Biochemist: A phenylalanine on a strand, beside a helix, marks this site on a SnoaL-like domain-containing protein from Flavobacterium. The binder is a nanobody.

Target: MDDEDLRTKRVVETFLEQLGNKDPEKIASCFAENIDWYIFESPKFPWTGRRTKRSDVAVVFKTLFSYFVENKDKFLLDSFIIDGNEAAIFAQLGRRFKNSDKDFLMYIAIHFKVENGKISKFYLYEQTPILEKAYE

Starting nanobody: QVQLQESGGGLVQAGGSLRLSCAASGSIFRNYLMGWYRQAPGKQRELVAHSQGYNFTEYADSVKGRFTISRDNAKNTVYLQMNSLKPEDTAVYYCNAARFDRYGNVYDYWGQGTQVTVSS

Computed backbone of the complex, before any changes:
């Protein structure tokens, strides 16, 4: 793993740590000012879809975390692939909705690009039907 | 062979603290959902806490705010810090390592258990 790979890995791991801590402002600080951002869209979930600015990121996660109980997270990393300034993770993610009190566990993949020590691209691929079914 | 080794149980007064440890093989530690369960006499085994890498955690409602699961990746070890212990926390505590396949089947390992007794 070369120096660029290691820098990319560290940036992504810092993001994952802040995501696990559920601190929206700390999560947002991992991102560049301008971002190429997409979470697979669902009309049920206002945090999904495209965003373009770091300032959107904290709002996204504040909104997202408001739907879920705080103490029911699951995360199992399956693969972590790094190539220069790009990375992909493949994992299982689980949470519990406050409204339905239902758990879900779904496969996710995330494609990252890292520029100047910050995440400039973030595409979250997730099993939206599983998430929507757990909601109601 | 022993895949999970628990330690740290014992007798403690109410309001006290204990720290449980579970050492795992490196491949289990990296690839499995590490957690703690407990079983009191006459009760079903229940989840206490889960931890994966990157600070993702899950806690039973009954222990939230009092217990903290943590990891030492260099030692392939998970810990359960138990504070403000109550007599109802008295149980055998089991370390668990679990993995799920794409069909939802569970593959797991269990420790032998460590007794925690909280006196009033």
């Amino acid at each position: 793993m070369d120096d660029e790979d290691l820098r990319t890995k560290r940036v992504v791991e810092t993001f994952l740590e802040q995501l696990g801590n559920k601190d929206p402002e700390k999560i947002a600080s991992c991102f560049a000012e301008n971002i190429d951002w997409y979470i697979f869209e669902s009309p049920k979930f206002p945090w999904t879809g495209r965003r373009t600015k770091r300032s959107d990121v904290a709002v996204v996660f504040k909104t997202l975390f408001s739907y879920f109980v705080e103490n029911k997270d699951k995360f199992l990393l399956d693969s972590f692939i790094i190539d220069g300034n790009e990375a992909a993770i493949f994992a299982q993610l689980g949470r519990r909705f406050k409204n339905s009190d239902k758990d879900f566990l779904m496969y996710i993949a995330i494609h990252f690009k890292v520029e100047n020590g910050k995440i400039s691209k973030f595409y979250l691929y997730e099993q939206t039907p599983i998430l929507e079914k757990a909601y109601e | 062979q022993v895949q999970l080794q628990e330690s740290g149980g014992g007798l403690v007064q109410a309001g006290g603290s204990l720290r449980l440890s579970c050492a795992a093989s490196g491949s289990i530690f990296r690839n499995y959902l590490m957690g703690w369960y407990r079983q009191a006499p006459g009760k079903q085994r229940e989840l206490v806490a889960h931890s994966q890498g990157y600070n993702f955690t899950e806690y039973a409602d009954s222990v939230k705010g009092r217990f903290t699961i943590s990891r030492d990746n260099a030692k392939n070890t998970v810990y359960l810090q138990m504070n403000s212990l109550k007599p109802e926390d008295t149980a055998v505590y089991y370390c668990n390592a679990a993995r799920f396949d794409r069909y939802g089947n569970v593959y797991d390992y269990w420790g032998q258990g460590t007794q925690v007794t909280v006196s009033s």

How do they meet?

Structural biologist: The nanobody's CDR2 loop lies against that phenylalanine, target Phe75, and the helix, while CDR3 reaches target Leu105 and Tyr107. All structures and binding outcomes here are computed estimates, not measurements. Numbering is sequential along each chain, with no antibody scheme. Each candidate is built from, and compared with, the working design, our best so far.

Biochemist: Does Asp101Lys reduce binding to the target?

Structural biologist: No, it increases predicted binding and is carried forward. This CDR3 aspartate only grazes target Tyr107, and the lysine has no steady partner at this stage, so the contacts don't explain the gain.

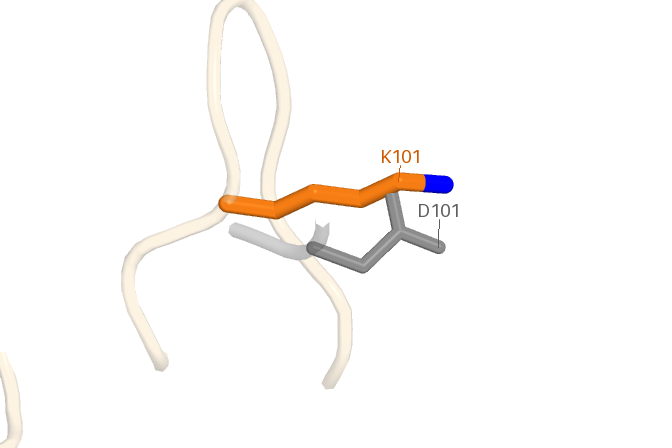
Asp101Lys, with the old side chain in gray overlaid on the new in orange; target residues, blue in other close-ups, are too distant to appear. Here and below, any dashes link polar atoms that lie close in one sampled model; the text counts only contacts that most of the models share.

Biochemist: What happens to affinity when Phe29Ser, Gly53Ser and Phe56Trp are introduced?

Structural biologist: Predicted affinity rises, and all three stay. In CDR2, Trp56 keeps the phenylalanine's contacts with target Leu19, Gly20 and Phe75, extends to Asp73, Lys74, Leu93 and Arg95, and hydrogen-bonds to the Leu16 backbone. Ser53 bonds to the backbone of target Phe75 and Leu77, where glycine hardly engaged. Binder Asn55 loses hydrogen bonds, and position 29 has no steady contact either way. The CDR2 substitutions probably supply the gain, though neither is isolated.

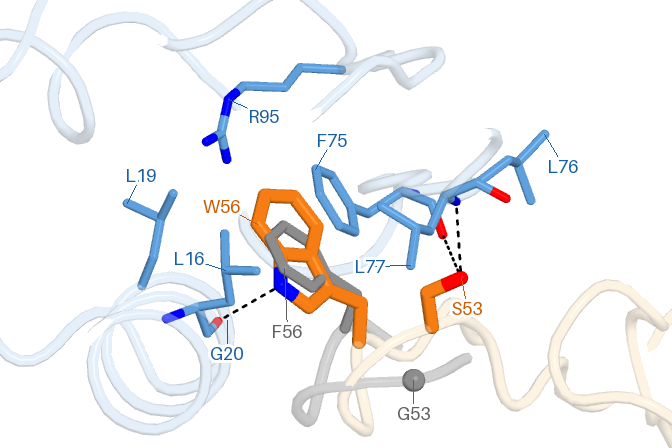
Phe56Trp and Gly53Ser with target Leu16, Leu19, Gly20, Phe75, Leu77 and Arg95.

Biochemist: True or false: with Tyr54Arg, the nanobody no longer binds as well as the working design.

Structural biologist: True, it is predicted to bind far less well. Binder Tyr54 hydrogen-bonds to target Glu13 and nestles against Leu16, Glu17, Phe75, Leu77 and Phe80. Arginine yields no reliable pose; presumably this largely greasy patch suits a ring better than a flexible, charged chain.

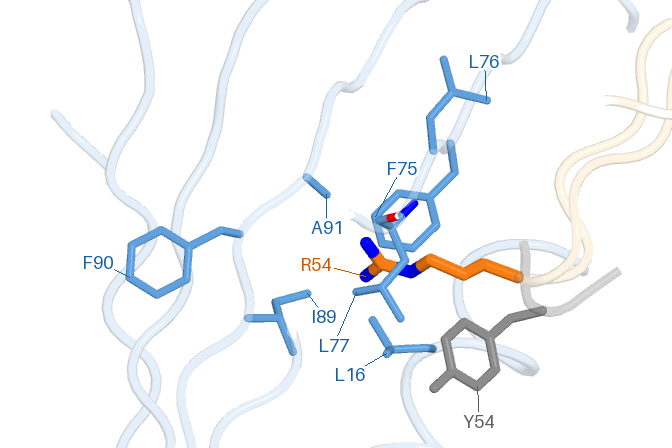
Tyr54Arg laid onto the earlier pose, near target Leu16, Phe75 and Leu77.

Biochemist: Do Arg30Lys, Phe100Gly and Val106Leu together tend to improve or spoil binding?

Structural biologist: They improve predicted binding greatly, giving the new working design. In CDR1, Arg30 sat near the like charge of target Lys9, whereas Lys30 forms a salt bridge with Glu13. In CDR3, Gly100 gives up phenylalanine's packing against target Leu76, Gln92 and Leu105 and, like Leu106, merely brushes Leu76. Binder Tyr103 now covers that patch and gains contacts with target Lys74 and Phe75. Removing one ring may make room for another, but the credit can't be divided.

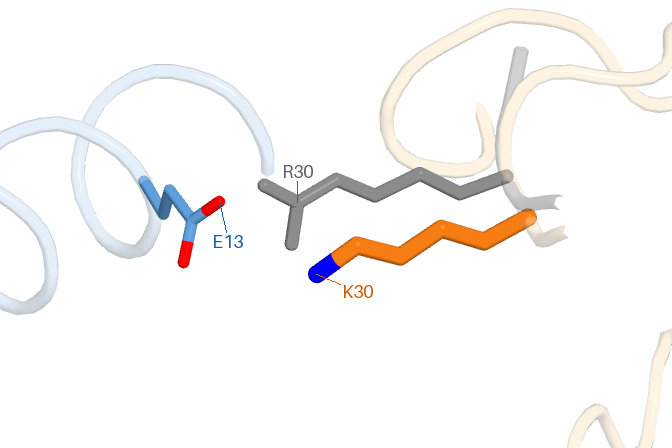
Arg30Lys with target Glu13, the old binder laid onto the new pose.

Biochemist: Is binding impaired by Gln52Lys, Trp56Met and Glu58Gln?

Structural biologist: Yes, severely in the prediction, so we keep the working design. No trustworthy pose emerges. The substitutions remove tryptophan's broad packing and Glu58's salt bridge to target Lys74, and put a positive charge where Gln52 touched that same lysine. Any of these could hurt.

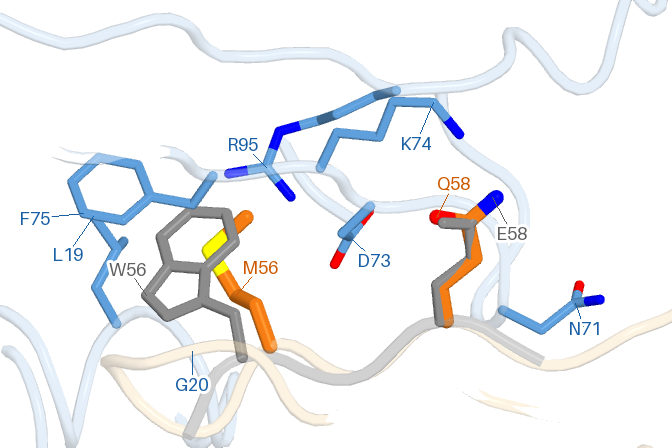
Trp56Met and Glu58Gln laid onto the earlier pose, with target Leu19, Lys74, Phe75 and Arg95.

Biochemist: Do Lys30Thr, Ser53Asp and Tyr59Asn render the nanobody less effective at binding?

Structural biologist: Yes, far less effective, as modelled. Thr30 loses the bridge to target Glu13. Asp53 still bonds to target Leu77 but loses the backbone pairing with Phe75, which binder Tyr103 also releases. Asn59 preserves the main-chain bonds to target Asn71 and Lys72, making it the least obvious culprit.

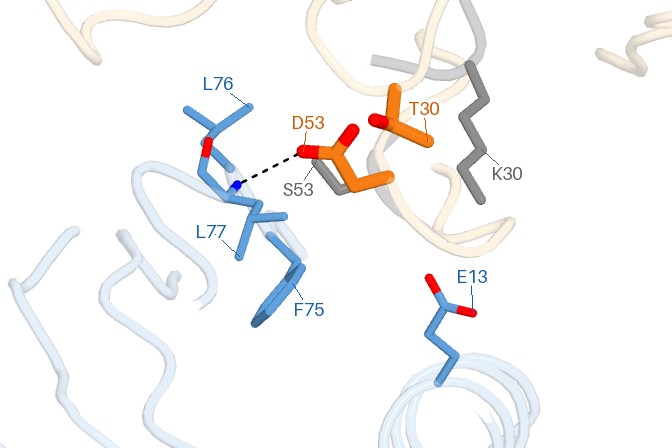
Ser53Asp and Lys30Thr with target Glu13, Phe75, Leu76 and Leu77.

Biochemist: Do Trp56Phe, Gly100Asn and Tyr103Arg reduce binding?

Structural biologist: Yes, predicted binding drops sharply. Phe56 covers less surface and lacks the ring NH to bond to target Leu16. Arg103 holds none of tyrosine's contacts, and binder Ser53 unpairs from target Phe75. New hydrogen bonds, including one from Asn100 to the target's Leu77 backbone, apparently can't compensate.

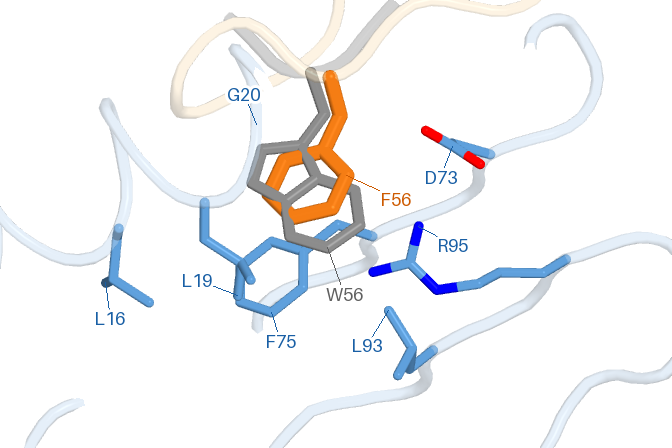
Trp56Phe with target Leu16, Leu19, Gly20, Phe75, Leu93 and Arg95.

Biochemist: What happens to affinity with Tyr103Gly alone?

Structural biologist: Computed affinity falls steeply. Tyr103 rests against target Lys74, Phe75, Leu76, Gln92 and Leu105, with hydrogen bonds to Gln92 and the Phe75 backbone. Glycine keeps none of this, and binder Ser53 loses its backbone bond to Phe75 too. That suggests the tyrosine also helps seat CDR2.

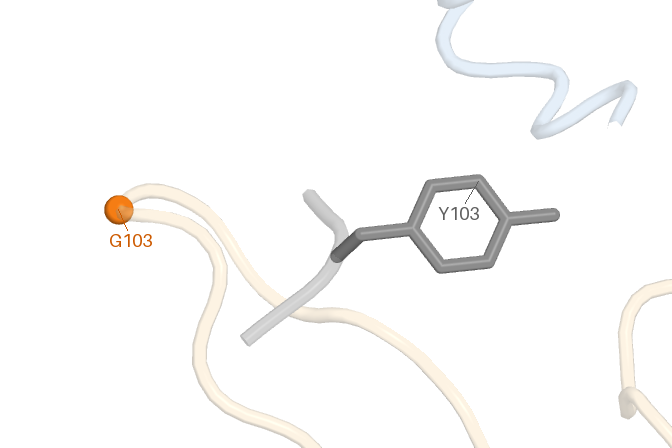
Tyr103Gly, the old binder laid onto the new pose, with no target residue close enough to draw.

Biochemist: True or false: Ser53Leu leaves the candidate binding less well than the working design.

Structural biologist: True, predicted binding weakens. Leucine touches target Leu77 but forfeits serine's bonds to the Phe75 and Leu77 backbone, and binder Tyr103 lets go of Phe75. A small hydroxyl side chain probably fits this close approach to the strand better than a bulky hydrocarbon.

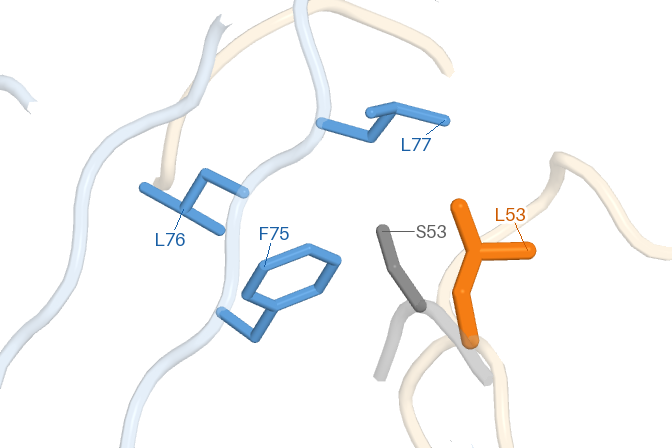
Ser53Leu with target Phe75, Leu76 and Leu77.

Biochemist: Would Leu33Asp, Tyr54Ser and Gly100Asn tend to improve or spoil binding?

Structural biologist: They are expected to spoil it badly. Without a dependable pose, I can only infer why: Asp33 puts a charge where leucine met target Leu76, and Ser54 removes the ring spanning helix and strand. Asn100's share is unclear.

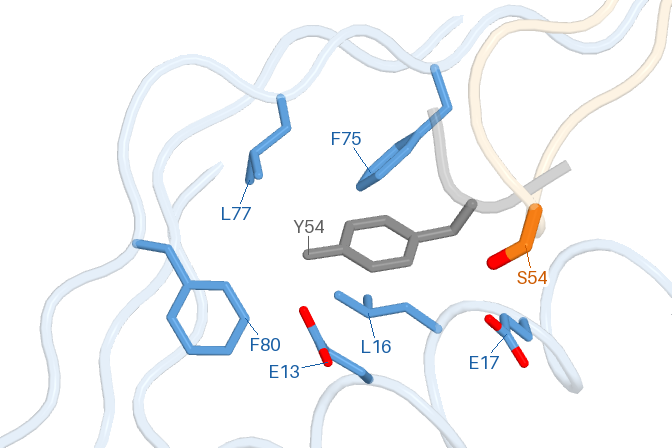
Tyr54Ser laid onto the earlier pose, with target Glu13, Leu16, Glu17, Phe75, Leu77 and Phe80.

Biochemist: Is binding impaired by Glu58Ser, Arg102Lys and Tyr103His?

Structural biologist: Yes, modelled binding is heavily impaired, and the nanobody shifts position. Ser58 loses the salt bridge to target Lys74, and Lys102 loses arginine's hydrogen bond to target Tyr107. His103, although aromatic, only skims Tyr107 instead of filling tyrosine's place.

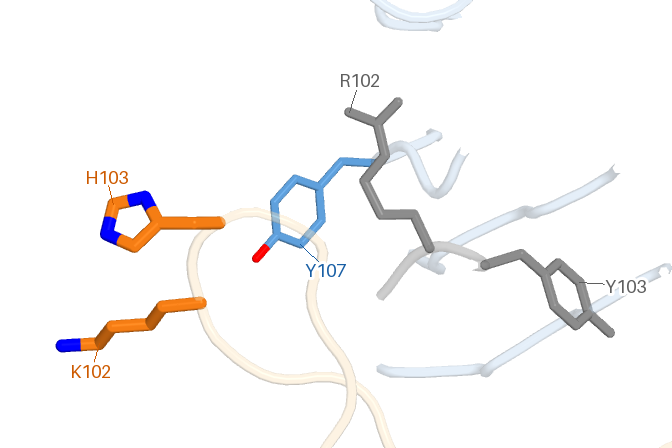
Tyr103His and Arg102Lys with target Tyr107, the old binder laid onto the new pose.

Biochemist: Do Ser53Gly, Arg102Tyr and Leu106Gly make it a less effective binder?

Structural biologist: Yes, less effective by prediction. None of the new residues makes steady contact, so the bonds from Ser53 to the target strand and from Arg102 to target Tyr107 disappear. Leu106 had little contact to lose.

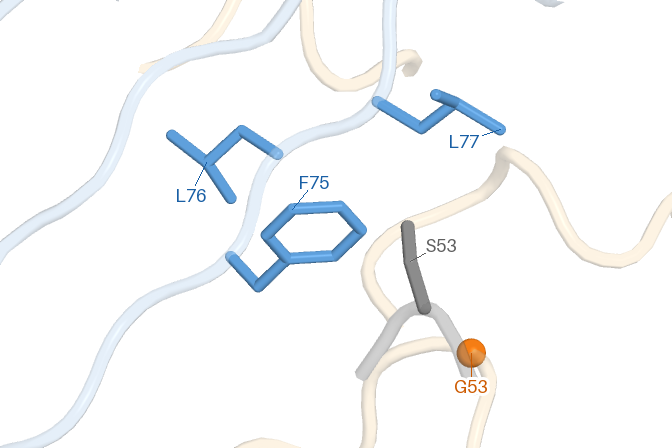
Ser53Gly with target Phe75, Leu76 and Leu77.

Biochemist: Do Thr57Ile, Glu58Asp and Arg102Tyr reduce binding?

Structural biologist: Yes, the predicted reduction is large. The pose moves: Asp58 pairs with target Lys22 instead of Lys74, and binder Ser53 leaves target Phe75. Keeping the charge may not suffice when the side chain is shorter. However, Tyr102 also loses the bond to target Tyr107, and Ile57 a faint contact with target Asp73, so the cause is unsettled.

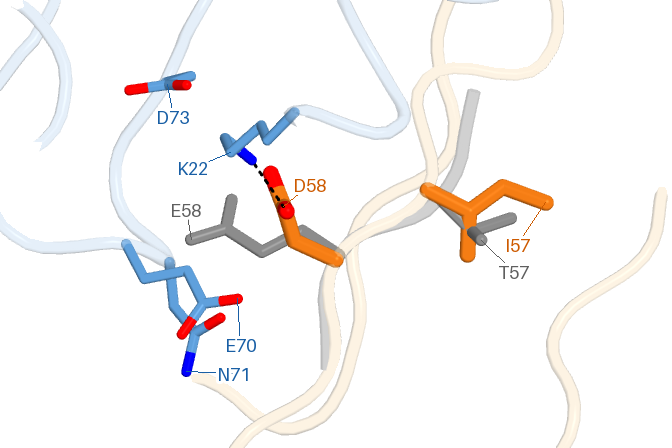
Glu58Asp and Thr57Ile with target Lys22, Glu70, Asn71 and Asp73, the old binder laid onto the new pose.

Biochemist: What happens to affinity with Tyr54Ile, Tyr59Asn and Tyr103Trp?

Structural biologist: Predicted affinity falls a long way, with no convincing placement of the nanobody. Ile54 cannot reproduce tyrosine's hydrogen bond to target Glu13, and Trp103 may be too bulky for its niche, but both explanations are conjecture. Position 59 had bonded through its backbone.

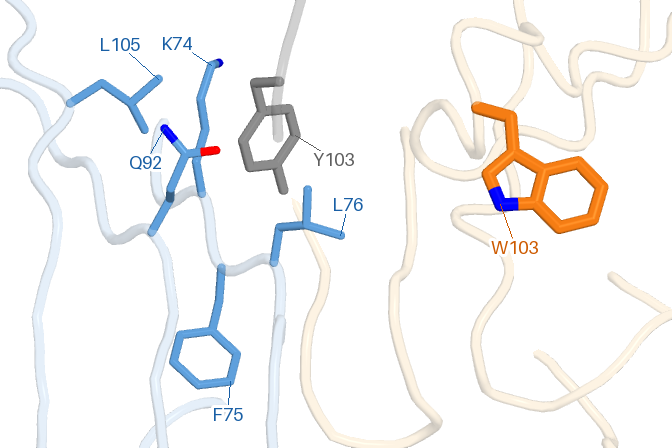
Tyr103Trp laid onto the earlier pose, with target Lys74, Phe75, Leu76, Gln92 and Leu105.

Biochemist: True or false: with Tyr103Val, binding falls short of the working design's.

Structural biologist: True, it is predicted to bind less well. Valine holds none of tyrosine's target contacts. The penalty is smaller than glycine's, perhaps because binder Ser53 stays paired with target Phe75.

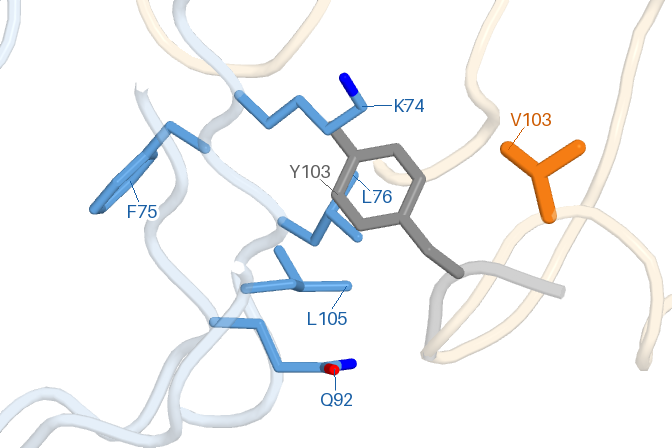
Tyr103Val with target Lys74, Phe75, Leu76, Gln92 and Leu105.

Biochemist: Which design comes out best overall?

Structural biologist: The one carrying Phe29Ser, Arg30Lys, Gly53Ser, Phe56Trp, Phe100Gly, Asp101Lys and Val106Leu. It is predicted to bind far better than the starting nanobody, with a confidently modelled interface.

Final nanobody: QVQLQESGGGLVQAGGSLRLSCAASGSISKNYLMGWYRQAPGKQRELVAHSQSYNWTEYADSVKGRFTISRDNAKNTVYLQMNSLKPEDTAVYYCNAARGKRYGNLYDYWGQGTQVTVSS

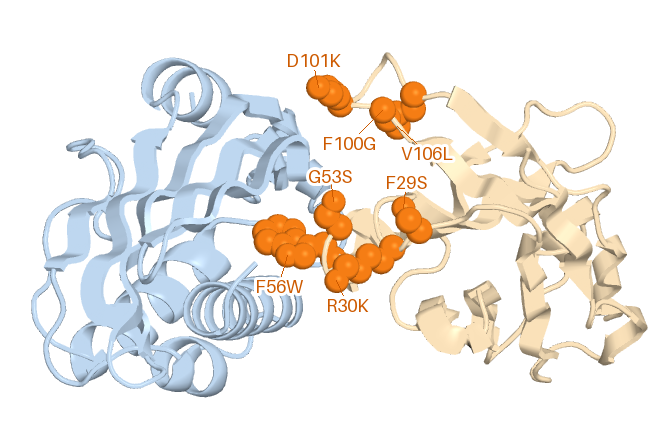
The final complex, target pale blue and binder pale orange, with side chains that differ from the start as orange spheres.

Biochemist: So what does this target want from a binder?

Structural biologist: The predictions favor three aromatic side chains around target Phe75, each combining packing with hydrogen bonding: binder Tyr54 and Trp56 between helix and strand, and Tyr103 across the strands. They also favor a small, polar Ser53 bonded to the target backbone.

With less certainty, since these positions change only in combination, they favor binder Lys30 opposite target Glu13, Glu58 opposite Lys74, hydrophobic Leu33 against Leu76, Arg102 bonding to Tyr107, and glycine at 100. They argue against replacing the three rings, even with other aromatics, putting bulk or charge at 53, and disturbing the backbone pairing with target Phe75.